# Fitting a minibinder around a tyrosine on AGAP011254-PA

A tyrosine projects from a helix of the target protein AGAP011254-PA, offering a broad aromatic ring and a hydroxyl group that can form hydrogen bonds. Threonines, nonpolar side chains and polar loops lie nearby. A 79-residue minibinder meets this surface with its first and third helices.

The target sequence: MGLLFAKIWSLFGNEEHKLVMVGLDNAGKTTILYQFLMNEVVHTSPTIGSNVEEIVWKNIHFLVWDLGGQQSLRAAWSTYYTNTEFIIMVIDSTDRERLAVTREELYKMLQHEDLTKASLLVYANKQANSMSAAEISKQLDLTSIKNHQWHIQSCCALTGEGLYQGLEWIAQRIKKK

The starting binder: SGESAEERRERRRRQDRLHEEGLKLLLELRRRIVRGEANREIIESYRERLKEYAADLNPEYLDFIEKIEAQLEALFAAQ

Folding the sequences together gives this model.
């Protein structure tokens, strides 16, 4: 598991990269970050109000917060969004009730001027007794998104299954730049 | 079982919240260890705080947290 992620991370090269990871509370964001960080050193520091975490791993900066909480961050939008290459949306596949809220907040983010160039990876986390990736794609109306490249990936944060495939999609997009 | 769909979701949300809070504590501890800002007293303080969240966690979540704790102990011992 760790060797596979190391190979993916090597494809990012030596340039600095910024990725934003969002999802509703308890969607599995921190678990996924730990899967990415296996044997690596991690820095976490709150940037504003303790609701945004920056995790720096080599030349990659992850900015992580709960979806919807960006309203409290208005004064720092440009700091968080500027030069963001990818948005990673983590969705709890068993949480049908809040998917509409997730859709609303996602589309607000995609309309932000600093995110118009960002590509979207959706992790459909927690597969058992849950919505399929196809159901989530339909509920989020991902096919209507025309101005961003996007991909949805089924995964299990606790086991790491599916996470490599999502990162591989991201890495392929970095190489084409 | 007679558990409603909403009761199942609420119980799971609580498990996810406890898990995430525990992981945030461990990320904070990891940062302090890496920066040389941790000692045995600090590590034990984090372990006591972690018990509050871990006591009610389902085994699969607890196993994940315990693996991370073991990694942090090894990282600290290598200092």
């Amino acid at each position: 598991m760790g060797l596979l992620f190391a190979k993916i991370w090597s494809l990012f090269g030596n340039e600095e990269h910024k990725l934003v990871m969002v999802g509703l509370d308890n969607a599995g964001k921190t678990t996924i970050l730990y899967q990415f960080l296996m044997n690596e050193v991690v820095h976490t520091s709150p940037t504003i109000g303790s609701n945004v975490e920056e995790i720096v791993w080599k030349n990659i900066h992850f900015l992580v917060w709960d979806l919807g909480g960006q309203q409290s961050l208005r004064a720092a939008w440009s700091t968080y969004y500027t030069n963001t290459e990818f948005i990673i949306m983590v969705i709890d596949s068993t949480d049908r009730e809040r998917l509409a809220v997730t859709r609303e907040e996602l589309y607000k983010m995609l309309q932000h001027e600093d995110l118009t160039k960002a590509s979207l990876l959706v992790y459909a986390n927690k597969q058992a007794n849950s919505m399929s990736a196809a159901e989530i794609s339909k509920q989020l109306d991902l096919t209507s998104i025309k101005n961003h490249q996007w991909h949805i990936q089924s995964c299990c944060a606790l086991t790491g299954e599916g996470l490599y495939q999502g990162l591989e999609w991201i890495a392929q997009r970095i190489k084409k730049k | 079982s007679g558990e409603s769909a909403e009761e199942r979701r609420e119980r799971r949300r609580r498990q996810d919240r406890l898990h995430e809070e525990g992981l945030k504590l461990l990320l904070e501890l990891r940062r302090r260890i890496v920066r040389g800002e941790a000692n045995r007293e600090i590590i034990e303080s984090y372990r006591e705080r972690l018990k509050e969240y871990a006591a009610d966690l389902n085994p699969e979540y607890l196993d994940f947290i315990e693996k991370i704790e073991a990694q942090l102990e090894a990282l600290f011992a290598a200092q």

That tyrosine is the target's Tyr34. Each variant below makes one or more swaps in the working design, meaning the best binder so far. All structures and outcomes here are computed predictions, with nothing measured in an experiment.

## 1. Arg35Ile

The binder's Arg35, on helix 1, has no consistent contact with the target. What does Arg35Ile do to binding? It leaves predicted binding about the same, so the working design stands.

Isoleucine finds no partner either, which probably explains the result. Elsewhere, binder His19 loses a hydrogen bond to target Thr31 at no evident cost.

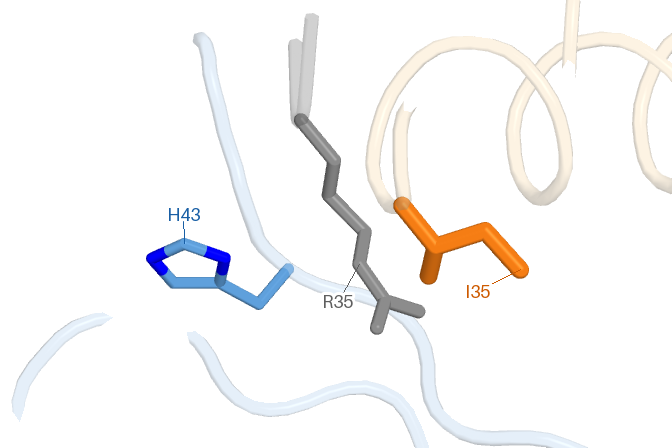
Arg35Ile near target His43, with the old side chain in gray, the new one in orange and the target in blue. Dashes in these pictures mark polar contacts in a single prediction; the text counts only contacts that most of the models share.

## 2. Ile68Val

On helix 3, binder Ile68 rests against target Tyr34. Is Ile68Val worth making? Probably, yes: a gain in binding is predicted, and the swap joins the working design.

Valine still touches the tyrosine, but the binder shifts. Its Glu20 gains hydrogen bonds to target Thr31 and contact with Gly28, while its Arg30 loses a hydrogen bond to the target's Glu40 backbone. The smaller side chain may let the helices settle more comfortably.

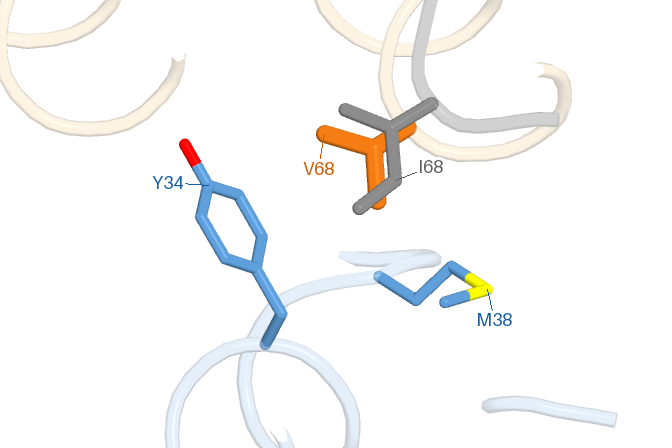
Ile68Val beside target Tyr34 and Met38.

## 3. Glu20Asp

Binder Glu20, on helix 1, touches target Asn26 and Gly28 and hydrogen-bonds to Thr30 and Thr31. Does Glu20Asp raise, lower or preserve binding? It roughly preserves it in the model, and Glu20 stays.

Aspartate keeps the charge but is a carbon shorter, and only grazes target Asn26 and Thr30. Glutamate's hydrogen bonds apparently bring little net benefit.

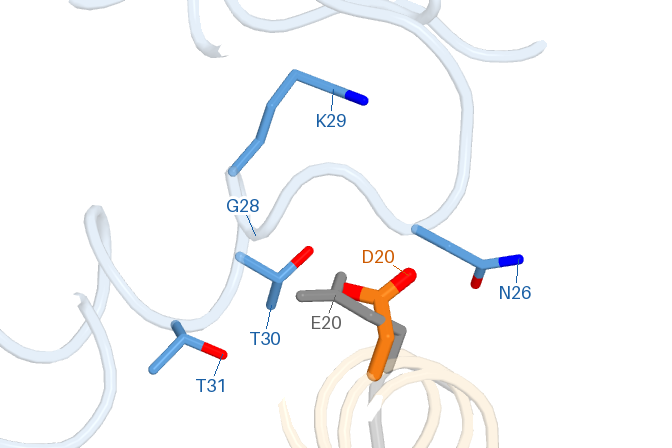
Glu20Asp with target Asn26, Gly28, Thr30 and Thr31.

## 4. Leu26Val

Binder Leu26, on helix 1, makes a backbone hydrogen bond to target Tyr34. Is the Leu26Val variant at least as good as the working design? No, its predicted binding falls short.

Valine lies against the tyrosine, but the hydrogen bond disappears, as do contacts from binder Leu27 to target Glu53 and binder Val34 to target Thr44. Valine branches close to the backbone, which may disturb the helix here.

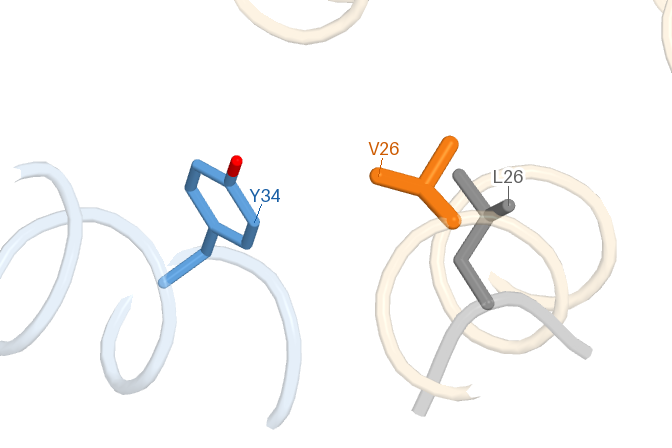
Leu26Val next to target Tyr34.

## 5. Leu23Ile

From helix 1, binder Leu23 nestles among target Thr30, Thr31 and Tyr34. Does Leu23Ile weaken or strengthen the grip? It is predicted to weaken it, so leucine stays.

The binder can no longer be placed reliably, leaving no new contacts to interpret. Since these side chains are isomers, shape or helix preference is a likelier cause than size.

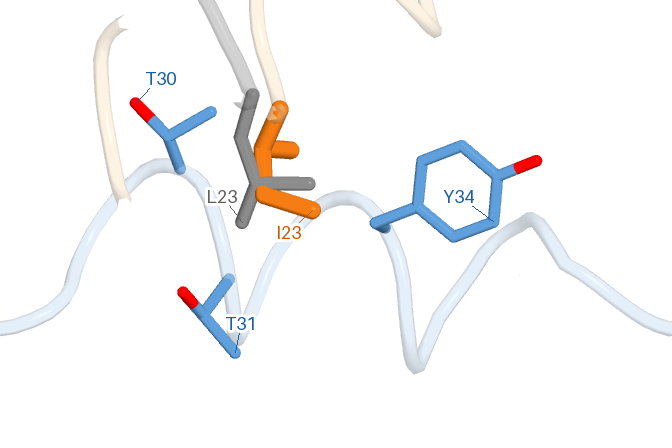
Leu23Ile among target Thr30, Thr31 and Tyr34.

## 6. Leu23Tyr

Leu23Tyr puts an aromatic ring where the binder's leucine meets those same threonines and tyrosine. What happens to binding? It is predicted to be severely impaired, and the swap is dropped.

Again, no trustworthy arrangement emerges. A rigid ring with a polar tip may be too much for the space leucine occupies.

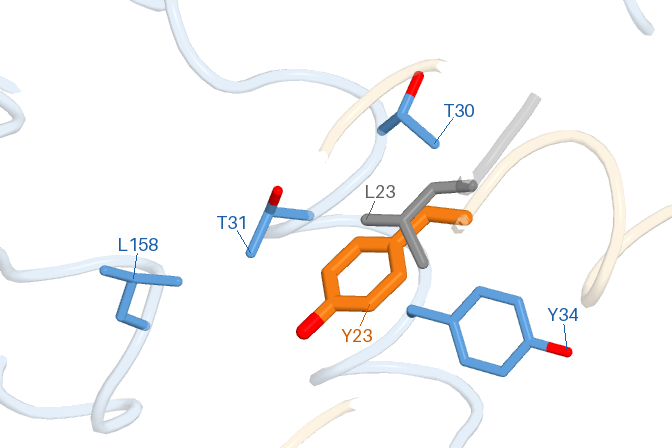
Leu23Tyr with target Thr30, Thr31, Tyr34 and Leu158.

## 7. Lys24Arg

Binder Lys24, on helix 1, just brushes target Thr30. Is Lys24Arg worthwhile? Not for binding: little change is expected, and lysine remains.

Arginine leans on target Thr30 and forms a salt bridge with Asp66. However, binder Val34 leaves target Thr44 and binder Lys67 leaves target Met38, so gains and losses may cancel.

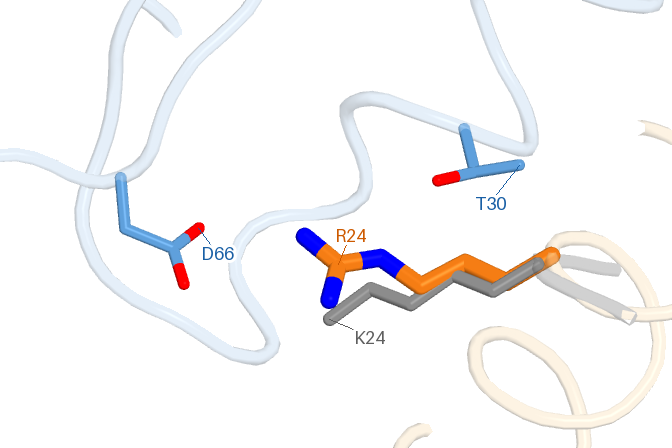
Lys24Arg near target Thr30 and Asp66.

## 8. Phe64Trp

On helix 3, binder Phe64 is surrounded by target Thr31, Tyr34, Gln35, Met38 and Leu158. Does Phe64Trp raise, lower or preserve binding? It lowers predicted binding sharply and is set aside.

The variant has no dependable placement on the target. Tryptophan's larger ring system plausibly overfills a space that phenylalanine already fits.

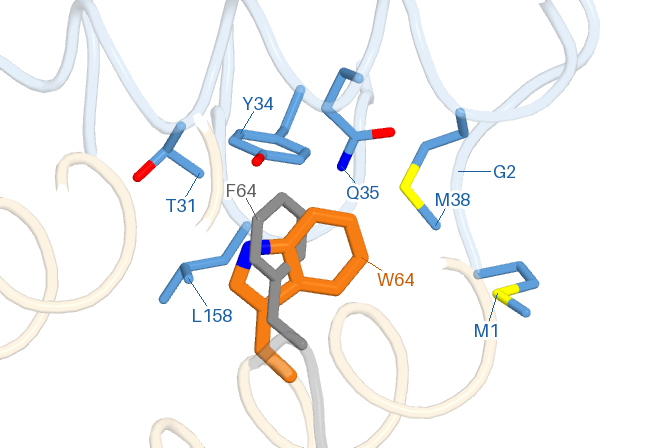
Phe64Trp amid target Thr31, Tyr34, Gln35, Met38 and Leu158.

## 9. Arg17Met

Binder Arg17, on helix 1, makes glancing contact with target Asn26. Does Arg17Met clear the bar set by the working design? It about matches it in predicted binding, which is not enough to replace it.

Methionine sits more closely against that asparagine, but a nonpolar side chain probably gains little from a polar loop residue.

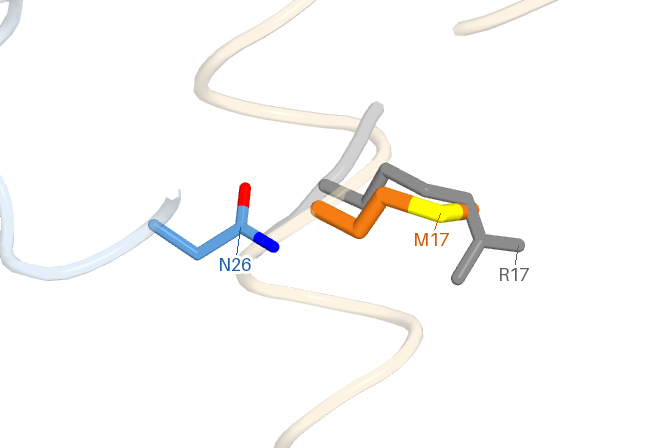
Arg17Met beside target Asn26.

## 10. Phe64Asn

Phe64Asn substitutes a small amide for the binder ring that spans the target's Tyr34 helix and Leu158 loop. Does the grip tighten or loosen? The modelled grip loosens, so phenylalanine stays.

Asparagine reaches only target Leu158, and binder Leu27 stops resting against target Tyr34. New contacts from binder Arg30 and Arg31 apparently cannot make up for the lost nonpolar packing.

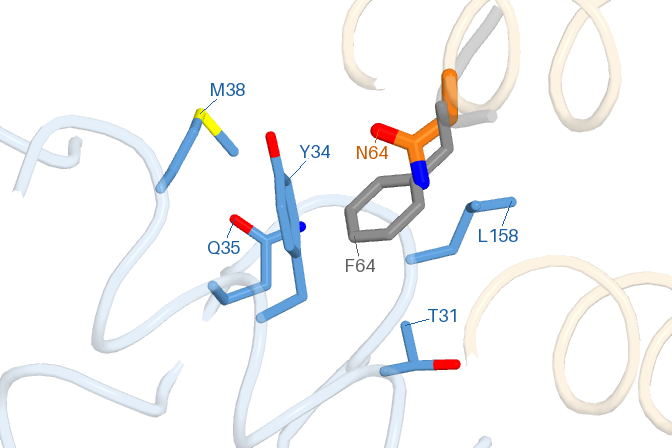
Phe64Asn with target Thr31, Tyr34, Gln35, Met38 and Leu158.

## 11. Glu20Asn and Leu27Lys

On helix 1, binder Glu20 hydrogen-bonds to target Thr30 and Thr31. Binder Leu27 touches target Leu33, Tyr34 and Glu53, with a backbone hydrogen bond to the tyrosine. What do Glu20Asn and Leu27Lys do together? They impair predicted binding, and the working design is unchanged.

Asparagine hydrogen-bonds to target Asn26. Lysine gives up target Leu33 and Tyr34 and forms a salt bridge with Glu53, while binder Arg31 loses its own bridge to that residue. Losing leucine's packing is a plausible cause, but the paired swaps cannot be judged separately.

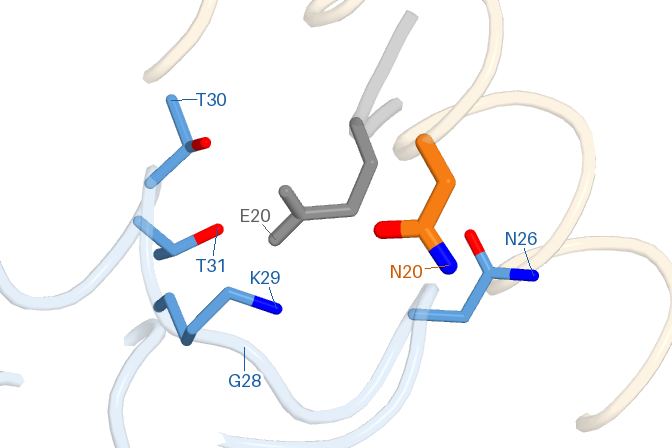
Glu20Asn with target Asn26, Gly28, Thr30 and Thr31.

## 12. Leu23Ala

Leu23Ala cuts the binder side chain between target Thr30, Thr31 and Tyr34 down to a methyl group. Does this variant measure up to the working design? No, its computed binding falls short.

Alanine touches only target Thr30. Binder Leu26 and Arg30 gain contact with target Tyr34, but seemingly cannot compensate for the space left unfilled.

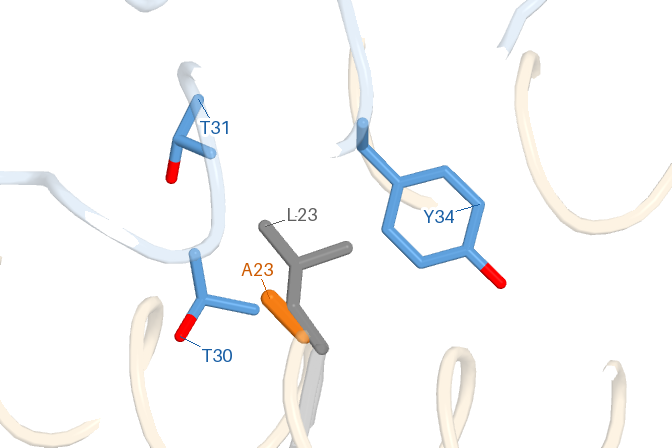
Leu23Ala among target Thr30, Thr31 and Tyr34.

## 13. Gln71Tyr

Binder Gln71, on helix 3, touches target Met38 and hydrogen-bonds to the backbone of Met38 and Glu40. Does Gln71Tyr weaken or strengthen the grip? It greatly strengthens the predicted grip, and this becomes the working design.

The new ring lies against target Tyr34, Leu37 and Met38. Binder Arg30 also reaches target Leu37, and binder Val68 reaches target Met38. Covering this nonpolar patch probably outweighs the lost hydrogen bonds, including those from binder His19 and Glu20 to target Thr31.

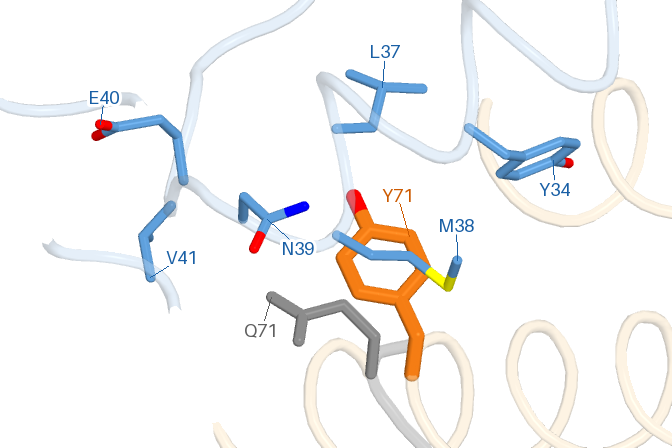
Gln71Tyr beside target Tyr34, Leu37, Met38 and Glu40.

## 14. Leu26Ile and Phe64Leu

Binder Leu26 has its backbone hydrogen bond to target Tyr34, while binder Phe64 fills the space between that tyrosine's helix and target Leu158. Is Leu26Ile with Phe64Leu worth it? Probably not: binding is predicted to fall steeply, and neither swap is kept.

Isoleucine only skims the tyrosine, and the new leucine retains just target Met38. Binder Tyr71 also loses target Leu37 and Met38. The nonpolar center seems to loosen, though either swap or both could be responsible.

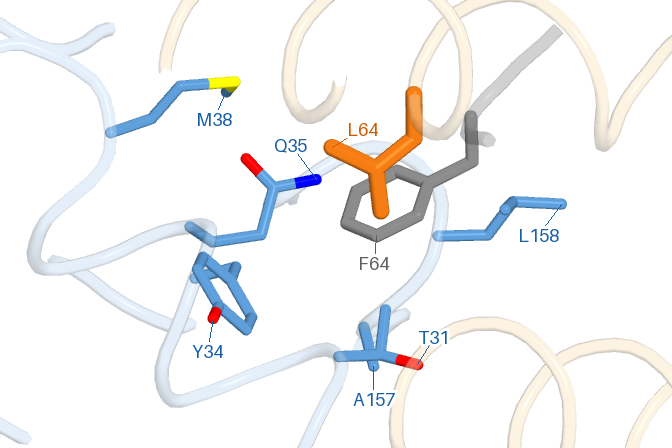
Phe64Leu with target Thr31, Tyr34, Gln35, Met38, Ala157 and Leu158.

## 15. Glu20Asn and Lys67Arg

Binder Glu20 now hydrogen-bonds only to target Thr30, and binder Lys67, on helix 3, scarcely reaches target Met38. Do Glu20Asn and Lys67Arg together raise, lower or preserve binding? They raise it in the model, and both are carried forward.

Asparagine hydrogen-bonds to target Asp25 and Asn26, arginine settles against target Met38, and binder Lys24 gains a salt bridge to target Asp25. Removing a negative charge near that aspartate may help, as may the added packing, but neither swap is tested alone.

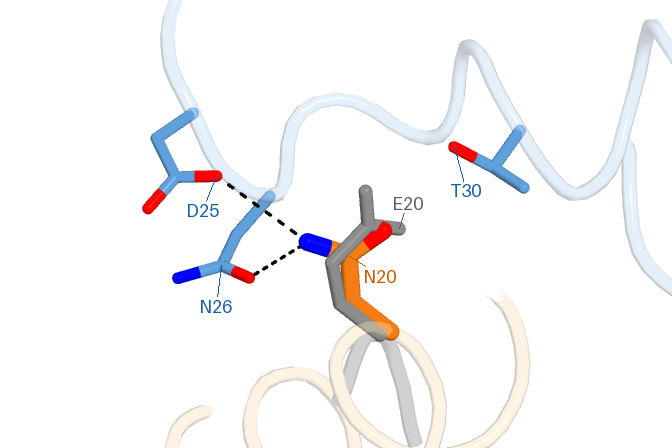
Glu20Asn near target Asp25, Asn26 and Thr30.

## What this target wants

The best design overall combines Glu20Asn, Lys67Arg, Ile68Val and Gln71Tyr, and is predicted to bind far better than the starting binder.

Its sequence: SGESAEERRERRRRQDRLHNEGLKLLLELRRRIVRGEANREIIESYRERLKEYAADLNPEYLDFIERVEAYLEALFAAQ

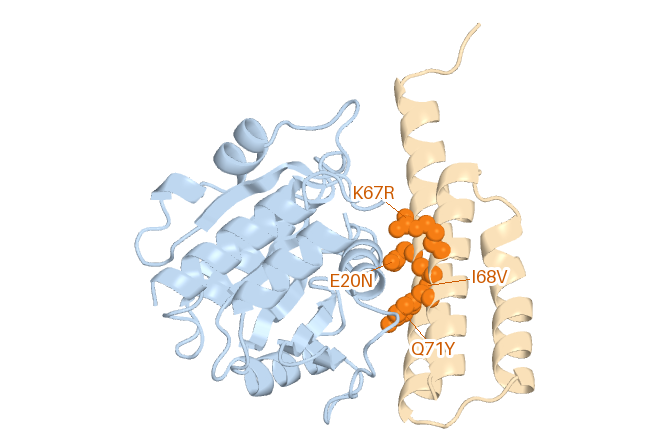
The final complex, with the target in pale blue, the binder in pale orange and side chains that differ from the start as orange spheres.

The predictions favor closely fitted nonpolar side chains around target Tyr34. On the binder, that means leucine at 23, phenylalanine at 64, compact valine at 68 and tyrosine at 71, which extends the cover over target Leu37 and Met38. They also favor keeping binder Leu26 and Leu27, whose backbones hydrogen-bond to the target tyrosine, although the evidence for Leu27 comes from a paired swap.

The polar edge is more forgiving. Single swaps at binder positions 17, 20, 24 and 35 change predicted binding little, while asparagine at 20 and arginine at 67 are favored together. The changes to avoid lie in the center: enlarging, shrinking or reshaping binder Leu23, replacing Phe64 with something bulkier or small and polar, and branching close to the backbone at position 26.